# Designing a minibinder against PemK

The target is the growth inhibitor PemK from Mycobacteriaceae. The site is a patch of strands and loops that mixes charged side chains with surfaces suited to packing.

Target sequence: MTTARRGQVYSVDAGGERGRHYYVIVSNDVRNRLLDSVLGAMVTSTDKSRVPSAVELSPDDPVTGYVVADVIDPLWEEEVAGRPRGVLSAPTMEKLDAALKIAFDLT

Starting design, a 72-residue helical minibinder: SEAPEAKVAFGAEIAQEAIDAGDGNDPDVQKLVALLDLLQNAPLTEKEAQRLFLEAEEAILRIEDKQEARSQ

This is the structural model for those sequences.
């Protein structure tokens, strides 16, 4: 079970050679409550302005950069047990919802 | 609309926790402190501020990695 909620931002080293990044929780809150992991979309400082499935974070968001809907990692309960860095603004989360549909070819 | 002030406050908390843990001479901690000073005190355009926030956030991530490695 996790306490994480969709739209929250966490600092996580999700493993591999990627290193520590901010992640935006994108999994639904029923899943987040019932399972031992959540799904996070990675935030990068690399300019992704030409990528349709990436969203530039606004000054109203808790972190800076681009959230990339194509880069989804599982984040385990212990990695999201602490306090979130913050929550994406509603306008940014709406754009991320659209970017997720693009990334997964949904309508 | 208080997100820029909240970002500076969060960075300051991270820097202070690292200093309290004995890491005041760590280059990333020193860089974070310097970047926060600019963000609070310098006349910056929005674009300049965004660039400095990116640099500060990268320093924070490296500080958190170093602290996690020590706790293992």
């Amino acid at each position: 079970m996790t306490t994480a909620r969709r739209g929250q931002v966490y600092s996580v080293d999700a493993g591999g050679e990627r290193g520590r990044h901010y992640y935006v929780i994108v999994s639904n809150d029923v899943r987040n409550r019932l399972l031992d992991s959540v799904l996070g979309a990675m935030v990068t400082s690399t300019d992704k302005s030409r990528v349709p499935s990436a969203v530039e974070l606004s000054p109203d968001d808790p972190v800076t950069g681009y959230v990339v809907a194509d880069v989804i990692d599982p984040l385990w309960e212990e990695e999201v047990a602490g306090r979130p860095r913050g929550v994406l603004s509603a306008p940014t989360m709406e754009k991320l919802d659209a970017a997720l549909k693009i990334a997964f070819d949904l309508t | 609309s208080e997100a820029p002030e909240a970002k500076v406050a969060f960075g300051a908390e991270i820097a202070q926790e690292a200093i309290d843990a004995g890491d005041g001479n760590d280059p990333d901690v020193q860089k974070l402190v310097a970047l926060l000073d600019l963000l609070q005190n310098a006349p910056l355009t929005e674009k300049e501020a965004q660039r400095l926030f990116l640099e500060a956030e990268e320093a924070i991530l490296r500080i958190e990695d170093k602290q996690e490695a020590r706790s293992q």

The binder's helix 3 runs past the target's Ser45, Thr64 and Arg20 to Tyr22, while helix 1 and the N-terminal loop meet the target's Asp60 to Val63 and Arg85. All structures and effects here are computed and judged at the interface, not measured. Each mutant is built on and compared with the parent, the best design so far.

## Helix 3 near the target's Thr64 and Ser45

The F53R mutation is predicted to compromise affinity for the target. The binder's Phe53 only grazes the target's Thr64, and the arginine mutant cannot be placed reliably. So faint a contact does not explain the loss.

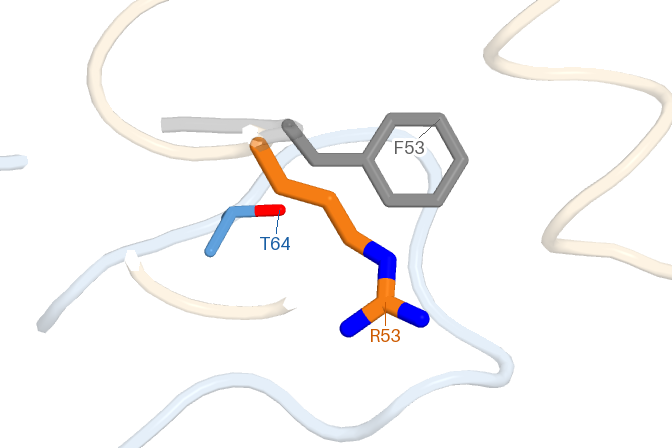
F53R beside the target's Thr64, with the old side chain gray, the new one orange and target residues blue. These views use one predicted model apiece and draw its polar contacts as dashes; the discussion ignores those that don't recur across predictions.

L54Q is evaluated for its effect on binding, and the computed call is unfavorable. The binder's Leu54 packs against the target's Ser45 and Thr64. The mutant's pose is uncertain, but a polar amide plausibly covers this surface less well than leucine.

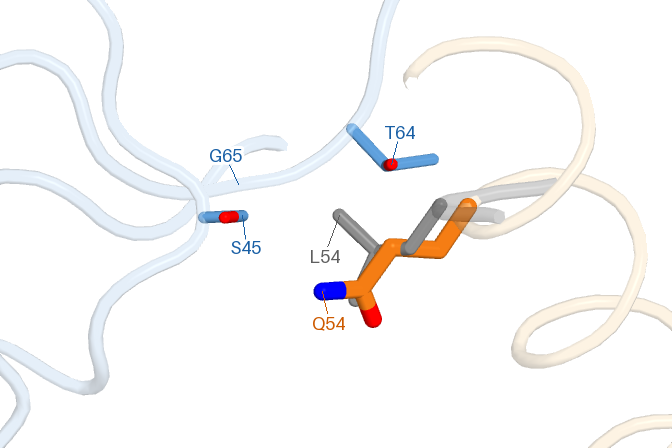
L54Q with the target's Ser45, Thr64 and Gly65.

With P4K, F10H and E58W together, the modelled association seems to deteriorate. In the parent, Pro4 has no steady contact, Phe10 lies against the target's Arg85, and Glu58 hydrogen-bonds to the target's Ser45. The mutant has no dependable pose, and no single swap can be blamed.

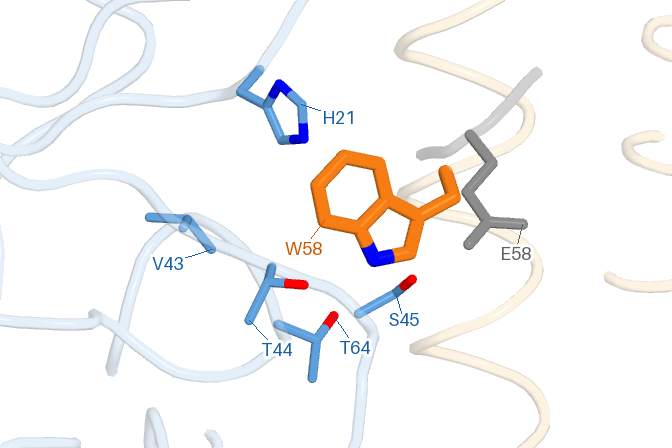
E58W with the target's His21, Val43, Thr44, Ser45 and Thr64.

## The far end of helix 3

The E68D mutation is predicted to spare affinity, and the parent stays. The binder's Glu68 forms a salt bridge with the target's Arg20. Aspartate keeps the charge on a shorter side chain, though the model is too uncertain to show whether the bridge survives.

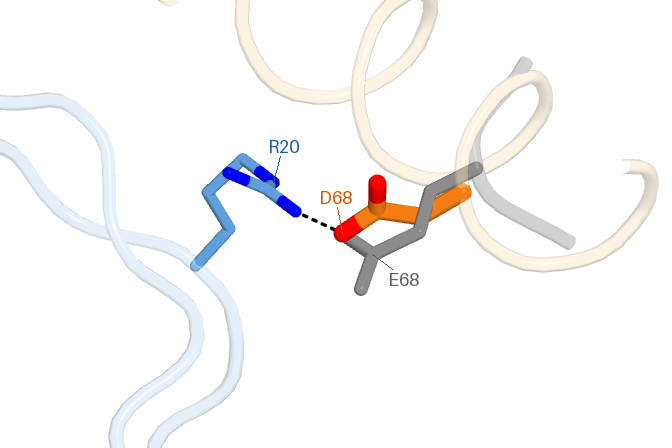
E68D next to the target's Arg20.

For L61T, the computed verdict on binding is unfavorable. The binder's Leu61 rests on the target's Arg20, His21 and Tyr22. No clear pose emerges for the mutant, but the smaller, more polar threonine probably leaves that surface poorly covered.

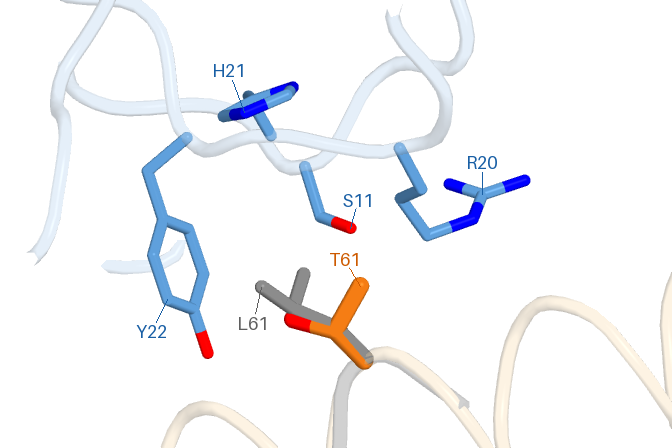
L61T, overlaid on the parent's pose, with the target's Ser11, Arg20, His21 and Tyr22.

With L61F, the predicted association seems to weaken. Phenylalanine offers the same target residues a larger, flat hydrophobic group, yet this mutant also lacks a convincing pose. The two swaps suggest that leucine's size and shape matter here, beyond its hydrophobicity.

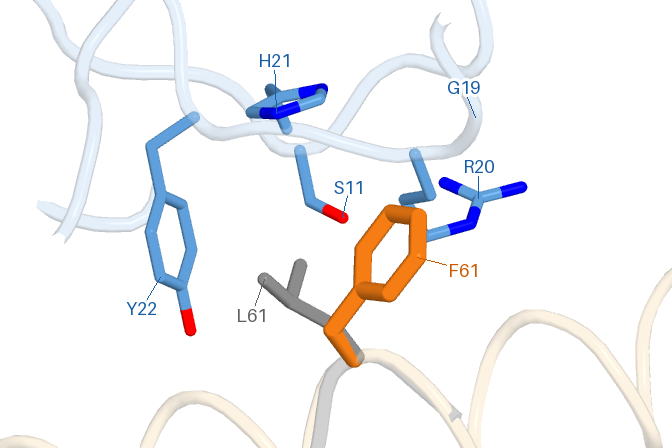
L61F, overlaid on the parent's pose, with the target's Ser11 and Gly19 to Tyr22.

## Charged positions along helix 3

The Q50R mutation is predicted to boost affinity greatly, and this mutant becomes the parent. The binder's Gln50 merely brushes the target's Pro59 and Thr64, whereas Arg50 forms a salt bridge with the target's Glu56. A long, positive side chain appears to recruit an acid that was going unused.

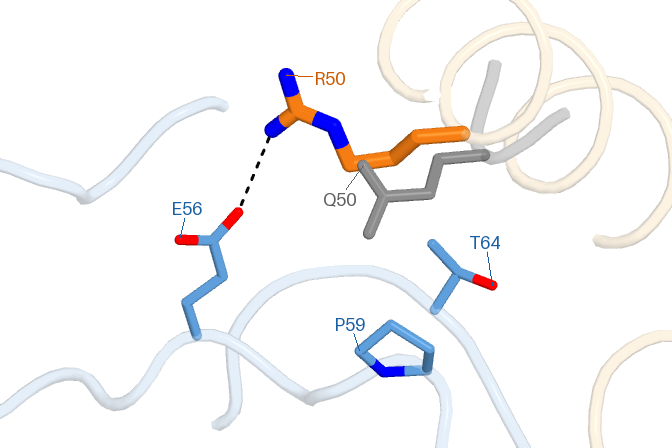
Q50R with the target's Glu56, Pro59 and Thr64.

I60M, D65S and E68A are evaluated together, and the computed call is favorable, so all three carry forward. The binder's Met60, like the isoleucine before it, hardly touches the target's Tyr22, though the binder's Glu57 now packs on that ring. Ser65 and Ala68 give up salt bridges with the target's Arg20, but Ser65 also removes a negative charge from beside the target's Asp13. Relief of that repulsion may help, although the swaps are not separated here.

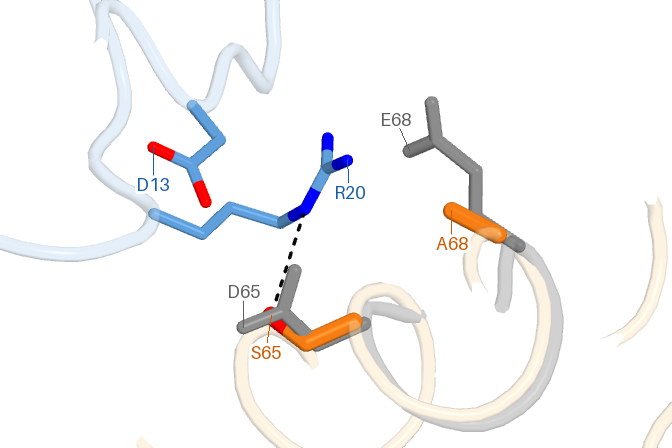
D65S and E68A with the target's Asp13 and Arg20.

With F10L, L54S and E64I, the modelled association seems to deteriorate sharply. The swaps remove the binder's ring on the target's Arg85, shrink the leucine on the target's Ser45 and Thr64, and replace the glutamate that hydrogen-bonds to the target's Ser11. With no trustworthy pose, the loss cannot be divided among them.

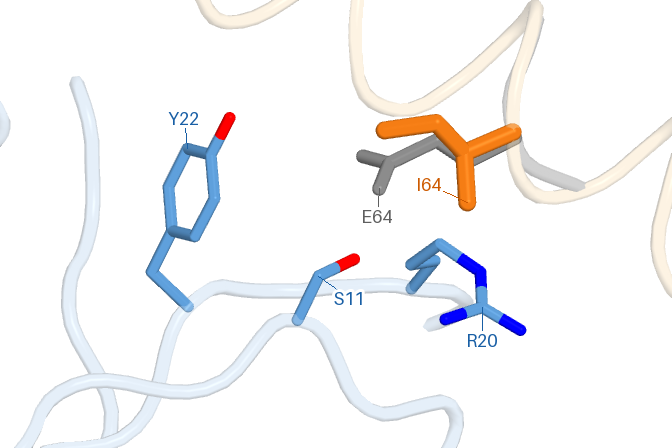
E64I, overlaid on the parent's pose, with the target's Ser11, Arg20 and Tyr22.

The R50Q mutation is predicted to compromise affinity severely. The salt bridge to the target's Glu56 disappears, and glutamine only skims the target's Thr64. The binder also loses hydrogen bonds from Ser1 to the target's Asp60 and from Lys7 to the target's Thr64, along with Phe53's packing on that threonine. Arg50 may therefore help seat the whole binder.

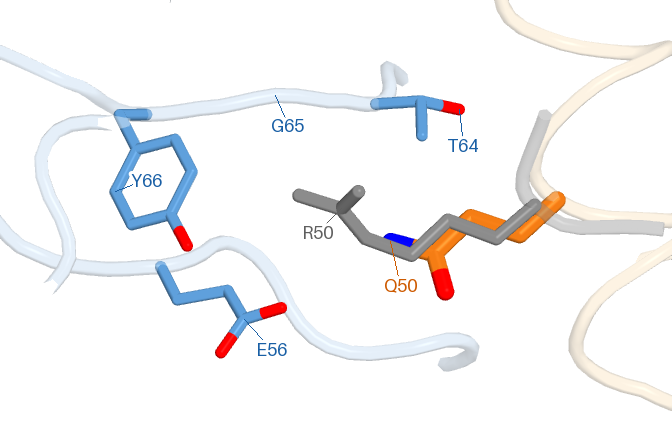
R50Q with the target's Glu56, Thr64, Gly65 and Tyr66.

For A68E, the computed effect on binding is neutral, and the parent keeps its alanine. Ala68 scarcely reaches the target's Arg20, while glutamate restores the salt bridge. That pair seems to add little, perhaps because water competes for both charges. The earlier gain from three swaps thus more likely comes from I60M, D65S or both.

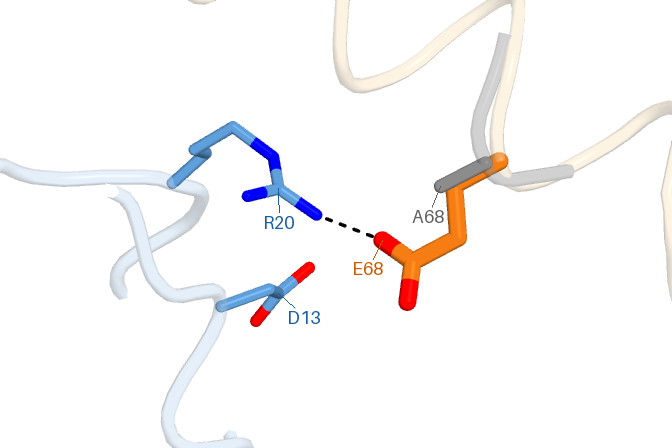
A68E with the target's Asp13 and Arg20.

## The N-terminal loop and mid-helix 3

With A3H, the predicted association seems to weaken greatly. The binder's His3 packs on the target's Asp60 just as alanine does, while the binder's Lys7 loses its hydrogen bond to the target's Thr64. The larger ring may shift the binder against this loop, but the contacts hardly account for so large a drop.

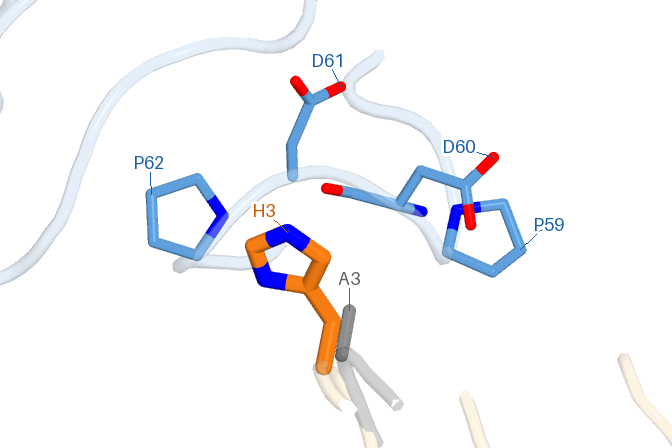
A3H with the target's Pro59, Asp60, Asp61 and Pro62.

The E58D mutation is predicted to boost affinity, and it enters the parent. Both acids hydrogen-bond to the target's Ser45, so the contacts do not explain the gain. One possibility is that the shorter aspartate gives up less freedom on binding.

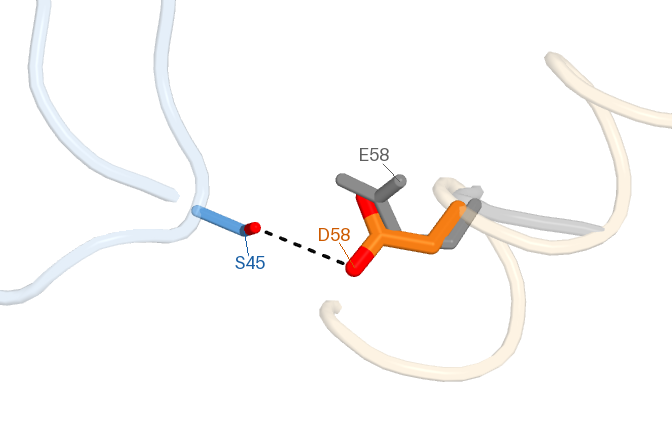
E58D beside the target's Ser45.

L54T is assessed for binding, and the computed call is unfavorable. Threonine trades leucine's packing on the target's Ser45 and Thr64 for a hydrogen bond to Thr64. The binder's N-terminal end also rearranges: Ser1, Glu2 and Lys7 gain polar contacts with the target's Asp60, Arg85 and Pro59 respectively, while Ala3 and Lys7 lose earlier ones. As with glutamine, polarity seems a poor substitute for nonpolar packing at position 54.

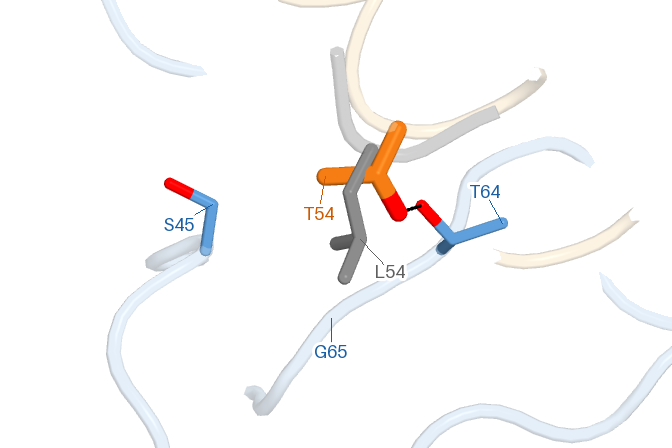
L54T with the target's Ser45, Thr64 and Gly65.

## Across helices 1 and 3

With A3F, K7L and E64Q, the modelled association seems to fall off steeply. In the parent, Ala3 sits on the target's Asp60, Lys7 packs on the target's Pro62 and Val63 and hydrogen-bonds to its Thr64, and Glu64 meets the target's Ser11 and Arg20. The mutant's placement is unresolved. Added bulk, the lost amine or the lost acid could each contribute.

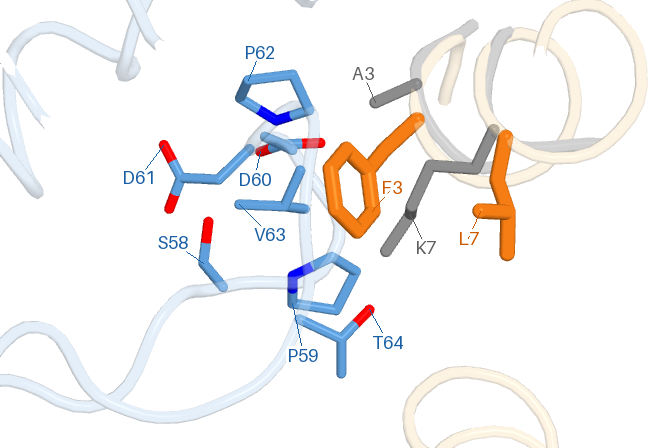
K7L and A3F, overlaid on the parent's pose, with the target's Ser58 to Thr64.

The P4D, R50K and L61P mutations together are predicted to compromise affinity heavily, and no firm pose results. The binder's Pro4 only grazes the target's Pro59. Lysine keeps Arg50's charge but has less reach toward the target's Glu56. Proline removes Leu61's packing on the target's Arg20 to Tyr22 and probably distorts helix 3, making it a suspect, though an unproven one.

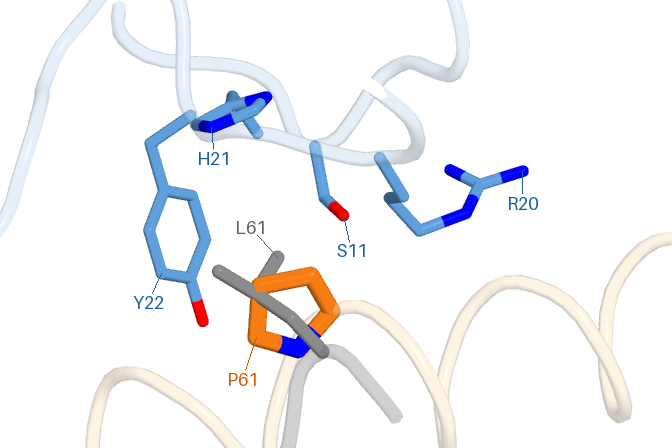
L61P with the target's Ser11, Arg20, His21 and Tyr22.

R50Q is evaluated on the parent that now carries Asp58, and the computed call is strongly unfavorable. This time glutamine hydrogen-bonds to the target's Glu56, while the binder's Phe53 again loses its packing on the target's Thr64. A neutral hydrogen bond apparently cannot replace the salt bridge.

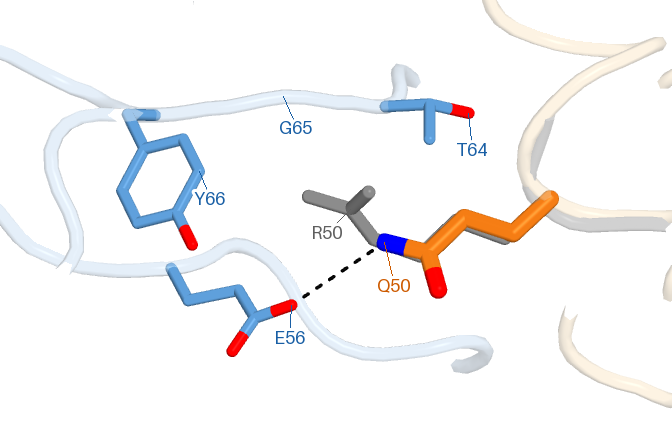
R50Q with the target's Glu56 and Thr64 to Tyr66.

With M60Y, the predicted association seems to deteriorate greatly. The binder's Met60 makes only glancing contact with the target's Tyr22, and the mutant cannot be positioned with confidence. A rigid ring may not fit where isoleucine and methionine do.

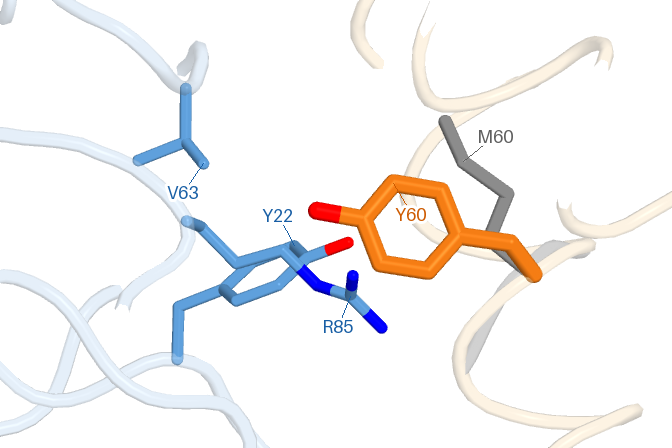
M60Y, overlaid on the parent's pose, with the target's Tyr22, Val63 and Arg85.

The F10Y, F53R and A68E mutations together are predicted to boost affinity, and all are kept. The binder's Tyr10 preserves the packing on the target's Arg85, Arg53 hydrogen-bonds to the target's Thr64 where phenylalanine packed, and Glu68 regains its bridge to the target's Arg20. The binder's Glu2 now engages the target's Asp60 backbone, Pro62 and Arg85, while Ala3 and Lys7 shed some contacts. Alone, on earlier parents, F53R is unfavorable and A68E neutral, so context may matter, and F10Y cannot be credited by itself.

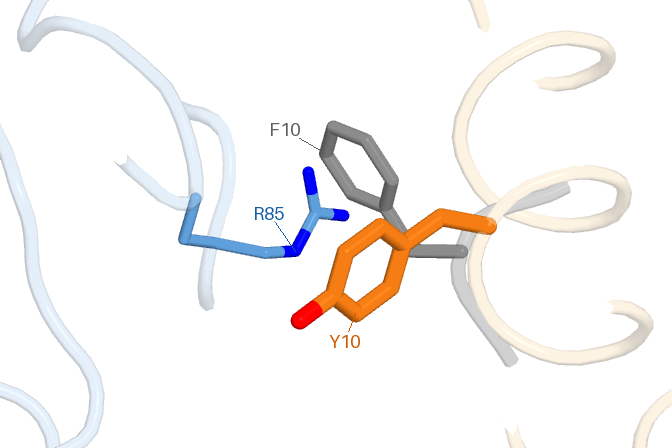
F10Y against the target's Arg85.

## The whole interface

This last mutant is the best overall, with a confidently modelled interface and far better predicted binding than the start. It carries F10Y, Q50R, F53R, E58D, I60M and D65S.

Final design: SEAPEAKVAYGAEIAQEAIDAGDGNDPDVQKLVALLDLLQNAPLTEKEARRLRLEAEDAMLRIESKQEARSQ

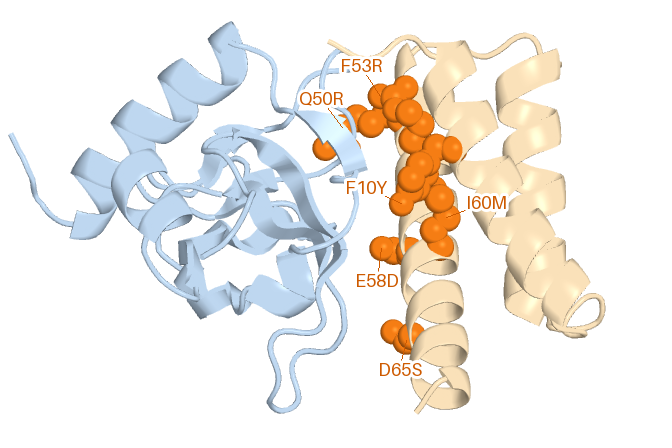
The final complex, with the target pale blue, the binder pale orange and side chains that differ from the start as orange spheres.

## What PemK wants from a binder

The predictions most clearly favor arginine at binder position 50, paired with the target's Glu56. They also favor leucine at 54, on the target's Ser45 and Thr64, and at 61, on its Arg20 to Tyr22. Between them, the binder's Glu57 packs on the target's Tyr22 and Val63 and hydrogen-bonds to its Thr64, though it is never varied. Aspartate is preferred to glutamate at 58, even though its bond to the target's Ser45 is not evident in the final model.

Support is less direct for an aromatic residue at binder position 10 on the target's Arg85, Lys7 along the target's Pro59 to Pro62, Glu64 at the target's Ser11, and a neutral residue at 65 near the target's Asp13, since these change only in groups. The binder's Glu2 and Glu13 pair with the target's Arg85 and Arg83 but are untested, and the salt bridge from position 68 looks optional.

The predictions argue against glutamine at binder position 50, polar residues at 54, threonine or phenylalanine at 61, and bulky rings at 3 and 60.